Designing an antibody Fv against tRNA 2-thiouridine synthesizing protein A

The target, from Gammaproteobacteria (residues unprefixed): MDSSQLKIVTIDAIGQPCPMPLLMLKRALKANSITETKFHLISSDENSEVDILRYCQLHHLQCRFQMISDHEFHYEIAQNMQD

The starting Fv (heavy chain H:, light chain L:, each numbered sequentially): VH: EVKLHQSGAELVNPGASVKISCKAPGYFSSDIFIEWVKQRPGHGLEWIGEILLKYGYANYNEKFKDKATFTADTSSNTAYMQLSSLTSDDSAVYYCAKLPFDYWGQGTTVTVSS VL: DIELTQSPSSMYASLGERVTITCKASQDVDLSLNWFQQKPGKSPKTLIYHSDKLEDGVPSRFSGSGSGQDYSLIISSLEFEDMGIYYCLQDENFPLTFGGGTKLELK

Structure prediction before any mutation:
């Protein structure tokens, strides 16, 4: 799949304690086609990494984590292309 | 077929402890969750808990919190489950699996002598 | 804990028959319902994840459906290698819980 054709949905969960970042991701996934959308989730809760990674693995989603600072965590989430 | 590799069968005395290993292939990322599952004849499958290899972060089924202890060695991509204070109720086949349950270990039979 | 009730607990079926196995959850699991097959002496094998999605390498005669509390596994035309025990699993809430299993035997 050519990723240049995917729309990007940004989910701003800064200031939202767990489980809110995950709940916001789940709502975005229901509202958007996974084959046409790349999700960019931003959280300030350090505990969000475990929640998001676990959810993505359960749902066969690829997830790339990046810590920007001690209070800013980014997740790029998309349909898993293989496996 | 690629699978998780578990340690061999154990025959143990009541009150003892046993430690079961579950090794993932070295090319797997340490961002994996290893799930532990108990199966007794006639009792189906029970989820014991999970561990995230990367950080050693564990979630336990409350039923097993005083029975099982999870550890991980990220350098060898291996998860461990220790079962303590063994009784005959702990005799079972124990499986590990990687989320999303696409890879399973072959099972480890633990037999607690009476 | 979320209780999963599978029906039937066991059944006999003929080759080529359409087989339906159900799993009812004690509360809404929001499509986080999976189906596994276990053959004697073997580890479980994932068939269906997220209610209706077929795991890679699983024959297309297997399908899943359902939402909320009510889920089904369907084998459109039974084959000899489909004998075994089938389990559902919910992964919406901790602790993860399995159904009691359905033993499928050749008639």
């Amino acid at each position: 799949m050519d990723s240049s054709q995917l729309k990007i949905v940004t989910i701003d969960a800064i200031g939202q304690p767990c489980p809110m970042p995950l709940l916001m991701l789940k709502r975005a996934l229901k509202a958007n086609s996974i084959t046409e959308t790349k999700f960019h989730l931003i959280s300030s809760d350090e505990n969000s990494e475990v929640d998001i990674l676990r959810y993505c693995q359960l749902h066969h989603l690829q997830c790339r984590f990046q810590m920007i600072s001690d209070h800013e965590f980014h997740y790029e989430i998309a349909q898993n292309m293989q496996d | 077929e690629v699978k998780l590799h578990q340690s061999g069968a154990e025959l143990v005395n009541p009150g003892a402890s046993v430690k079961i290993s579950c090794k993932a292939p070295g090319y797997f990322s340490s961002d994996i969750f290893i799930e532990w599952v108990k199966q007794r004849p006639g009792h189906g499958l029970e989820w014991i808990g999970e561990i995230l290899l990367k950080y050693g972060y564990a979630n336990y089924n409350e039923k097993f919190k005083d029975k099982a202890t999870f550890t991980a060695d990220t350098s060898s991509n291996t998860a461990y489950m220790q079962l303590s204070s063994l009784t005959s109720d702990d005799s079972a086949v124990y499986y590990c699996a990687k989320l999303p349950f696409d890879y399973w270990g072959q099972g480890t039979t633990v037999t607690v002598s009476s | 804990d979320i209780e999963l009730t599978q029906s039937p607990s066991s059944m006999y079926a003929s080759l080529g028959e359409r087989v339906t196995i159900t799993c009812k959850a004690s509360q809404d699991v929001d499509l986080s319902l999976n189906w596994f097959q276990q053959k004697p002496g073997k580890s479980p094998k994932t068939l269906i994840y997220h209610s209706d999605k077929l795991e890679d390498g699983v024959p297309s005669r297997f399908s899943g459906s359902g939402s909320g509390q009510d889920y089904s596994l369907i084998i459109s035309s039974l084959e000899f290698e489909d004998m075994g025990i089938y389990y559902c699993l919910q992964d919406e809430n901790f602790p993860l819980t399995f159904g009691g299993g359905t033993k499928l035997e050749l008639k």

Every structure and every effect on binding described here comes from computation, not experiment.

1. Should I prioritize a design with H:F33Y, H:F101M and L:F94L? No, predicted binding falls sharply. In the starting design, H:F33 lies against target V50, L53, R54 and Q57, L:F94 against R54, and H:F101 grazes L58. The variant cannot be placed reliably, so no single change takes the blame, and the start remains the working design.

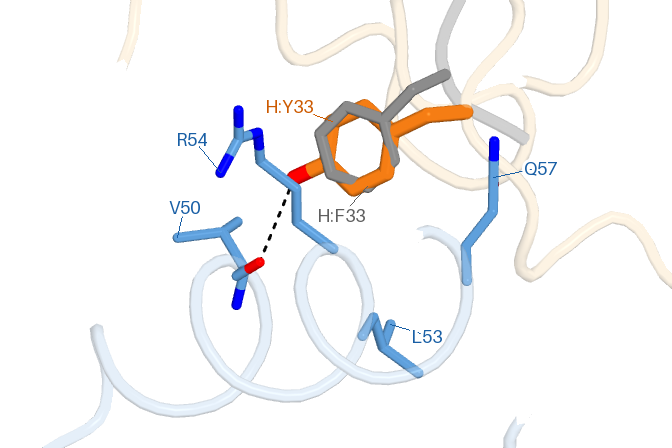
H:F33Y beside target V50, L53, R54 and Q57, with the old side chain gray, the new one orange and the target's residues blue. Each close-up shows one of several predicted models, with close polar atoms joined by dashes; the text counts only contacts that most of the models share.

2. After H:F33Y, L:Y49G and L:L96A, is the binder predicted to attach better? No, far less well. Glycine removes the ring resting on target H60, and alanine shortens a side chain brushing R54. Lost packing may be the cost, but the new arrangement is uncertain.

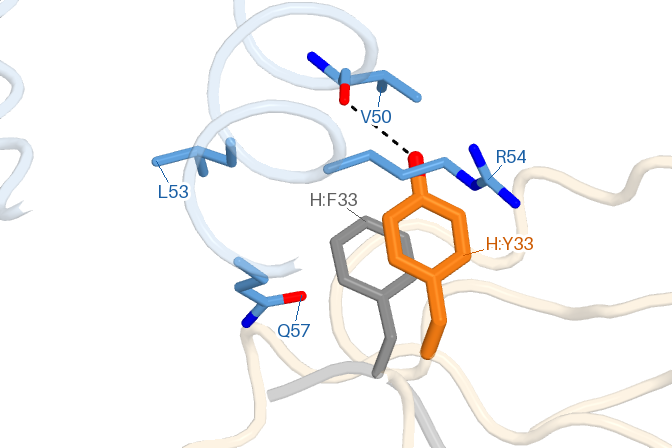
H:F33Y with target V50, L53, R54 and Q57.

3. Are H:K54H, L:Y49Q and L:D56N favourable or unfavourable for binding? Strongly unfavourable, by prediction. Mostly uncharged histidine is unlikely to keep the H:K54 salt bridge to target E49, and glutamine offers H60 no ring. L:D56 has no lasting contact to lose. No dependable complex emerges to confirm this reading.

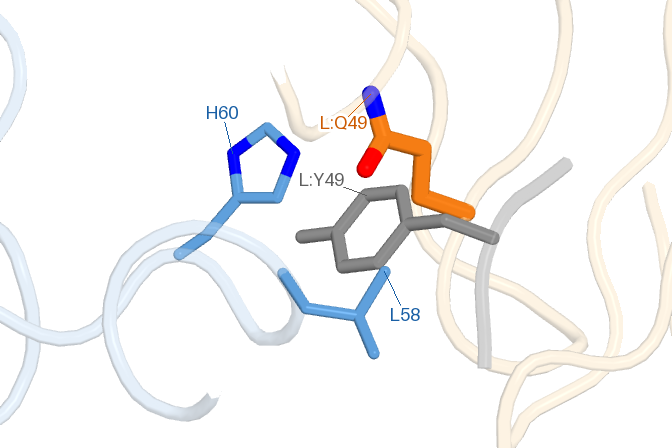
L:Y49Q near target L58 and H60.

4. Should H:F33W, H:K54Y and H:L99Y be a priority? No, computed binding drops steeply. Larger rings may crowd the target helix where H:F33 sits and where H:L99 meets L58, while H:K54Y removes the charge paired with E49. The model does not settle where this variant sits.

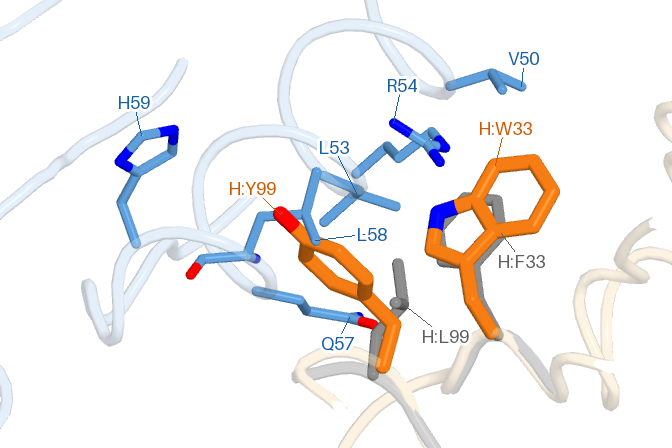
H:F33W and H:L99Y laid onto the earlier pose, by target V50, L53, R54, Q57 and L58.

5. Does the binder attach better with H:D31G, H:F33L and L:Y49R? No, it is predicted to attach much less well. H:D31 bonds to target Q57 through its backbone, which glycine could preserve. Losing the aromatic rings against the helix and H60 seems a likelier cause, though the new contacts are unresolved.

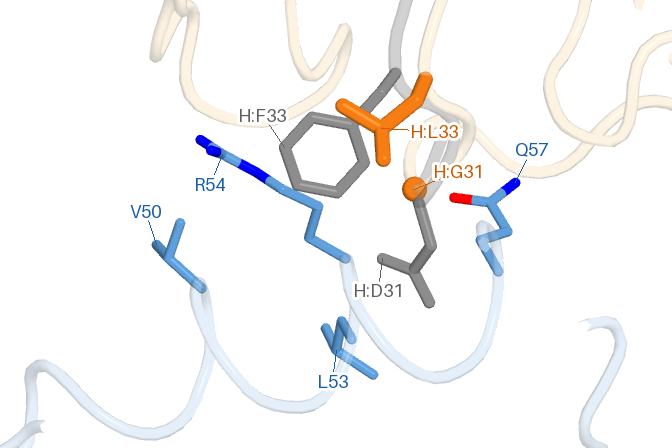
H:F33L and H:D31G beside target V50, L53, R54 and Q57.

6. Do H:L99F, H:F101L and L:D30Y help or harm binding? They harm it greatly in the model. The heavy-chain changes swap aliphatic and aromatic shapes around target L58, and tyrosine cannot keep the L:D30 salt bridge to K30. Either could matter, but there is no trustworthy placement to inspect.

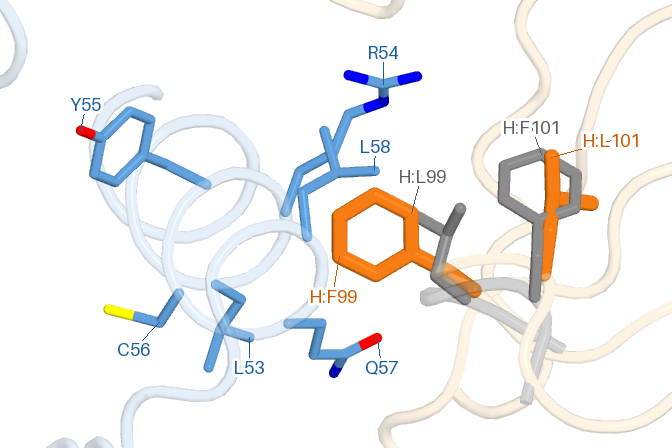
H:L99F and H:F101L laid onto the earlier pose, along target L53 to L58.

7. Should I prioritize H:I32A, H:Y57H and L:V29I? Yes, predicted binding rises, and this becomes the working design. H:H57 rests on target V50 as the tyrosine does, H:A32 still only skims Q57, and L:I29 has no stable contact. Elsewhere, H:P100 gains packing against Q57. The loops may seat better, but the contacts do not show which change is responsible.

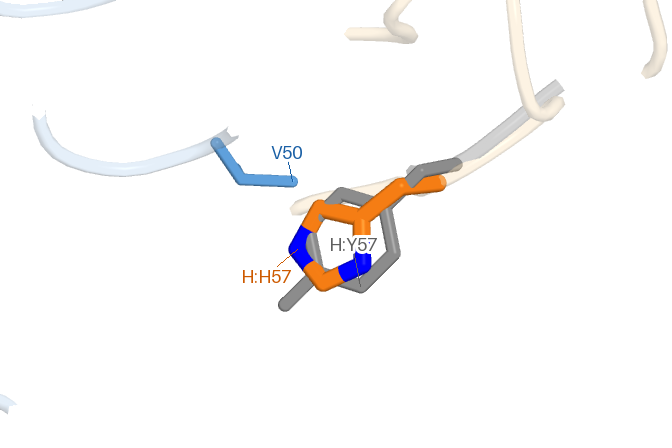
H:Y57H next to target V50.

8. After H:E50Q, H:P100N and L:D91L, does the binder attach better? No, modelled attachment is far weaker. Glutamine gives up the H:E50 salt bridge to target R54, a plausible cost. The other changes replace a proline fitted against Q57, L58 and H60 and an aspartate against L58. The resulting orientation is unclear.

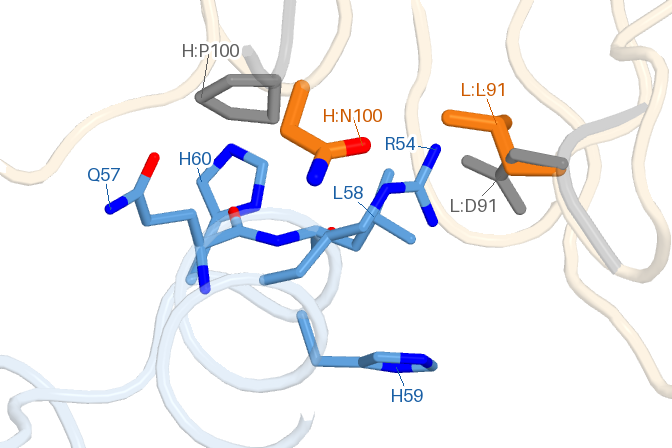
H:P100N and L:D91L laid onto the earlier pose, near target R54, Q57, L58 and H60.

9. Are H:F33Y, H:P100A and H:F101Y favourable or unfavourable? Favourable for predicted binding, and all three enter the working design. H:Y33 keeps target L53 and R54, trades V50 for packing and a hydrogen bond with E49, and bonds to Q57 through its backbone. H:A100 keeps L58 and gains a backbone bond to H60, perhaps using the amide hydrogen that proline lacks. H:Y101, unlike the phenylalanine, lies against Q57 and H60 and bonds to N80. The binder also shifts: H:D31 leaves L53 and Q57 for R64 and the F65 backbone, H:L52 meets E49, and H:K54 loses its salt bridge. Since H:F33Y also appears in designs 1 and 2, its value may depend on its partners.

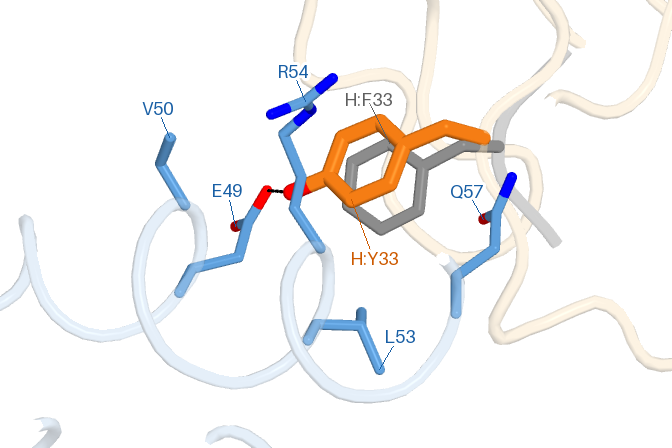
H:F33Y with target E49, V50, L53, R54 and Q57, the old binder laid onto the new pose.

10. Is a design with H:Y33W, H:Y55P and L:D91I worth prioritizing? No, expected binding falls heavily. Tryptophan lacks the hydroxyl suited to target E49. Proline removes a ring that covers F65 and M67 and bonds to the M67 backbone, and isoleucine alters the contact with L58. No clear binding mode separates these effects.

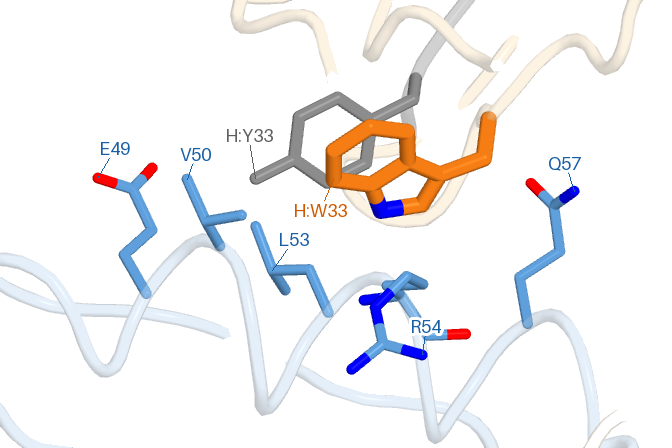
H:Y33W among target E49, V50, L53, R54 and Q57.

11. Do H:D31S, H:Y33F and H:Y101F make the binder attach better? No, the prediction is much worse. Removing both hydroxyls probably forfeits the bonds to target E49 and N80, and serine offers less to R64 and F65. Small polar groups may matter greatly here, although the variant's position is in doubt.

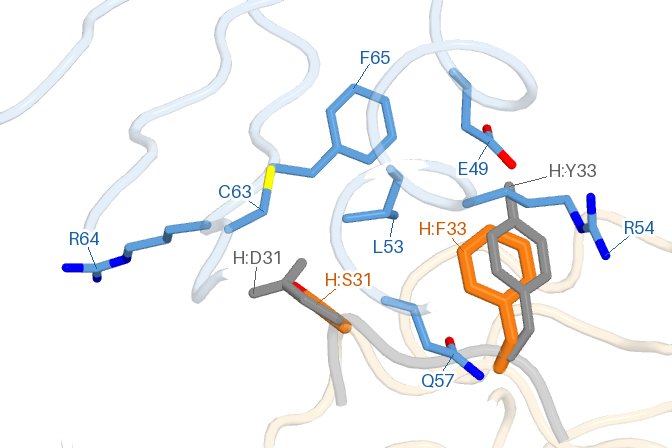
H:Y33F and H:D31S laid onto the earlier pose, by target E49, R54, Q57, R64 and F65.

12. Are H:L52I, H:Y55W and L:Y49F good or bad for binding? Very bad, as computed. H:L52 fits against target E49, L53 and F65, H:Y55 against F65 and M67, and L:Y49 hydrogen-bonds to H60. These conservative changes leave no convincing complex, suggesting that exact shape or the hydroxyls count.

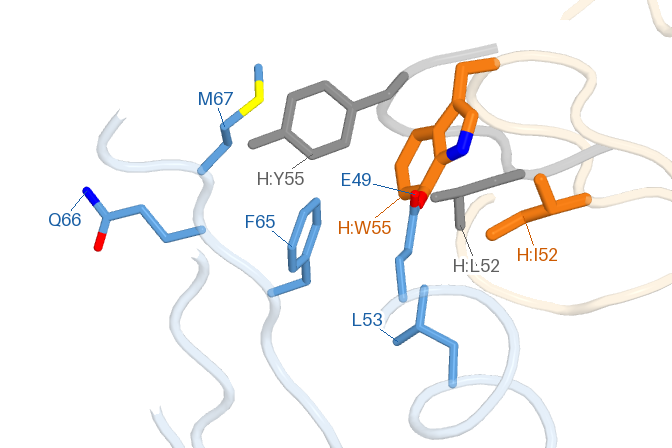
H:Y55W and H:L52I near target E49, L53, F65 and M67.

13. Should I put H:A32I, L:S32N and L:N93E forward? Yes, predicted binding improves, and the working design takes all three. The restored H:I32 grazes target Q57 just as alanine does, and neither light-chain position holds a contact before or after. The contacts do not explain this gain.

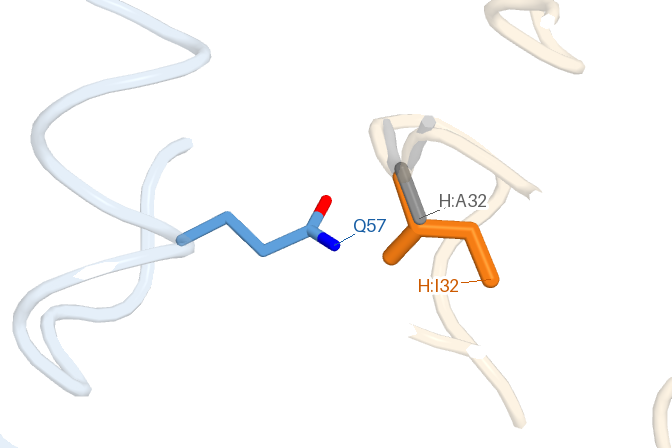
H:A32I beside target Q57.

14. With H:D31E, H:K98R and L:L96E, is attachment better? No, it is expected to be far poorer. The heavy-chain changes keep their charges but enlarge side chains fitted against target R64 and F65, and against Q57, respectively. L:L96E adds a charge where leucine brushes R54. Poor fit may outweigh any attraction, though the geometry is undetermined.

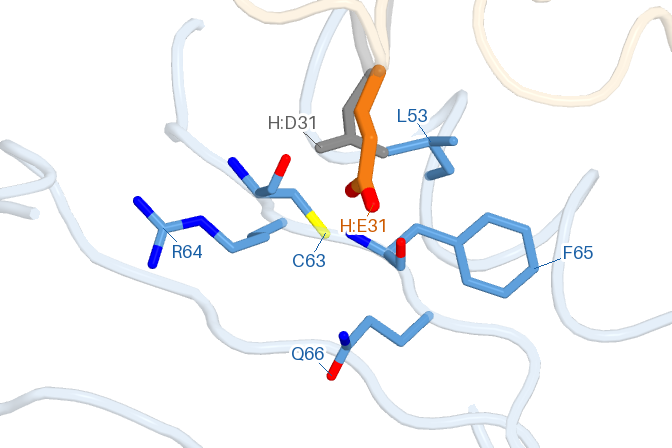
H:D31E laid onto the earlier pose, near target L53, R64 and F65.

15. Are H:K54P, H:L99Y and L:F94W favourable or unfavourable? Highly unfavourable for modelled binding. H:Y99 still meets target L58, and L:W94 adds V50 to its R54 contact. However, proline loses the H:K54 bond to the F65 backbone, and the H:L99 backbone bond to Q57 goes. H:Y33 also loses its E49 bond, and H:D31 its packing with R64 and F65. Extra bulk apparently cannot repay these losses.

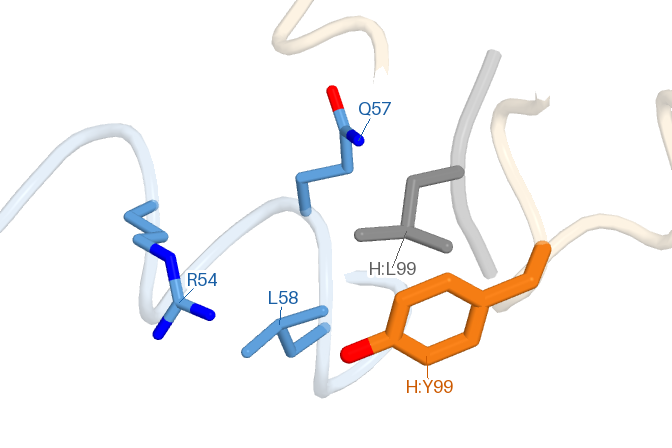
H:L99Y with target R54, Q57 and L58.

16. Do H:D31W, H:Y101N and L:F94Y deserve priority? No, computed binding falls a long way. Tryptophan puts bulk where a small acid meets target R64 and F65, asparagine removes the ring against Q57 and H60, and L:F94Y adds a hydroxyl near R54. Without a reliable structure, the cause stays open.

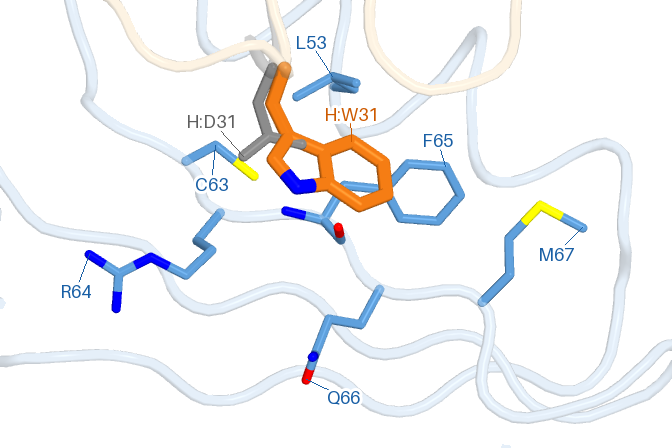
H:D31W laid onto the earlier pose, by target L53, R64, F65 and M67.

17. After H:Y33F, H:A100G and L:L31G, does the binder hold on better? No, far less well in the prediction. H:F33 leaves target E49 and L53 for V50, H:G100 keeps its H60 backbone bond but loses L58, and L:G31, like the leucine, has no lasting contact. The binder shifts, with H:D31 leaving R64 and F65 for L53 and H:K54 regaining its E49 salt bridge. This resembles the starting arrangement, suggesting that the H:Y33 hydroxyl helps hold the newer one.

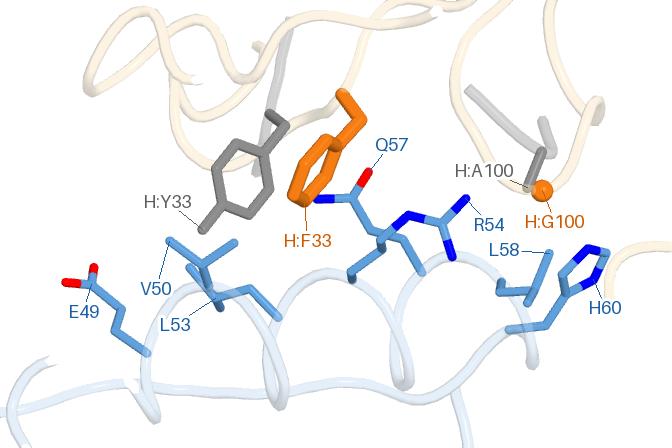
H:Y33F and H:A100G among target E49, V50, R54, Q57, L58 and H60.

18. Do H:S29L, H:Y33R and H:Y101F favour or disfavour binding? They strongly disfavour it, by prediction. H:S29 has no regular contact, and phenylalanine keeps a ring to offer target Q57 and H60. Arginine could pair with E49, but it replaces a ring on L53 and brings positive charge near R54. That makes it a suspect, though the model finds no secure placement.

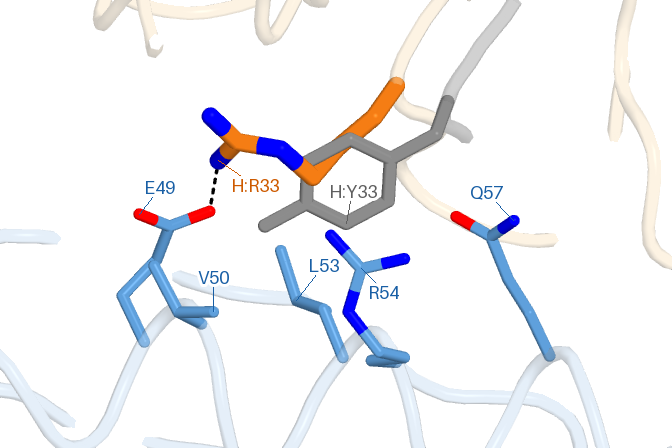
H:Y33R beside target E49, V50, L53, R54 and Q57.

Design 13 is the best overall, with predicted binding far better than the start and a confidently modelled interface. It carries H:F33Y, H:Y57H, H:P100A, H:F101Y, L:V29I, L:S32N and L:N93E.

Its sequence: VH: EVKLHQSGAELVNPGASVKISCKAPGYFSSDIYIEWVKQRPGHGLEWIGEILLKYGHANYNEKFKDKATFTADTSSNTAYMQLSSLTSDDSAVYYCAKLAYDYWGQGTTVTVSS VL: DIELTQSPSSMYASLGERVTITCKASQDIDLNLNWFQQKPGKSPKTLIYHSDKLEDGVPSRFSGSGSGQDYSLIISSLEFEDMGIYYCLQDEEFPLTFGGGTKLELK

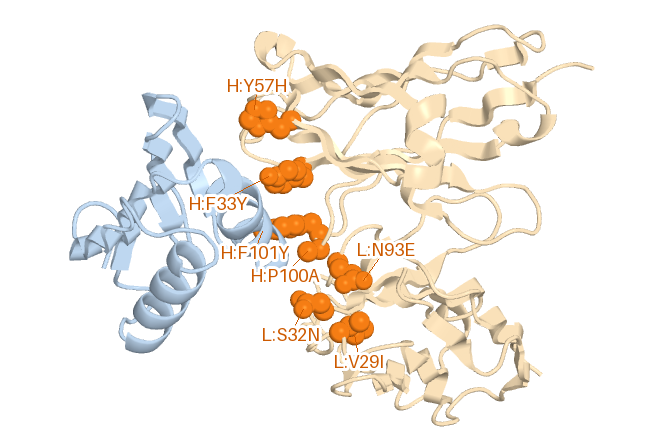
The final complex, with the target pale blue, the binder pale orange and side chains that differ from the start as orange spheres.

Along the target helix, the predictions favour rings paired with precise polar contacts. H:Y33 covers L53 and R54 and, with H:H57, hydrogen-bonds to E49. Acidic H:E50 and aromatic L:F94 hold R54, while H:L99, small H:A100 and L:D91 surround L58. H:K98 and H:Y101 meet Q57, the tyrosines H:Y101 and L:Y49 lie against H60, and L:H50 bonds to H59.

On the target strand from R64 to M67, they favour a short acid at H:D31, leucine at H:L52, and side chains that can bond to the target backbone at H:K54 and H:Y55.

They disfavour designs that replace H:Y33 or L:Y49, put a ring at H:L99, neutralize H:E50, or introduce proline at H:K54 or H:Y55. Every design changes several residues at once, so each single-position preference is an inference.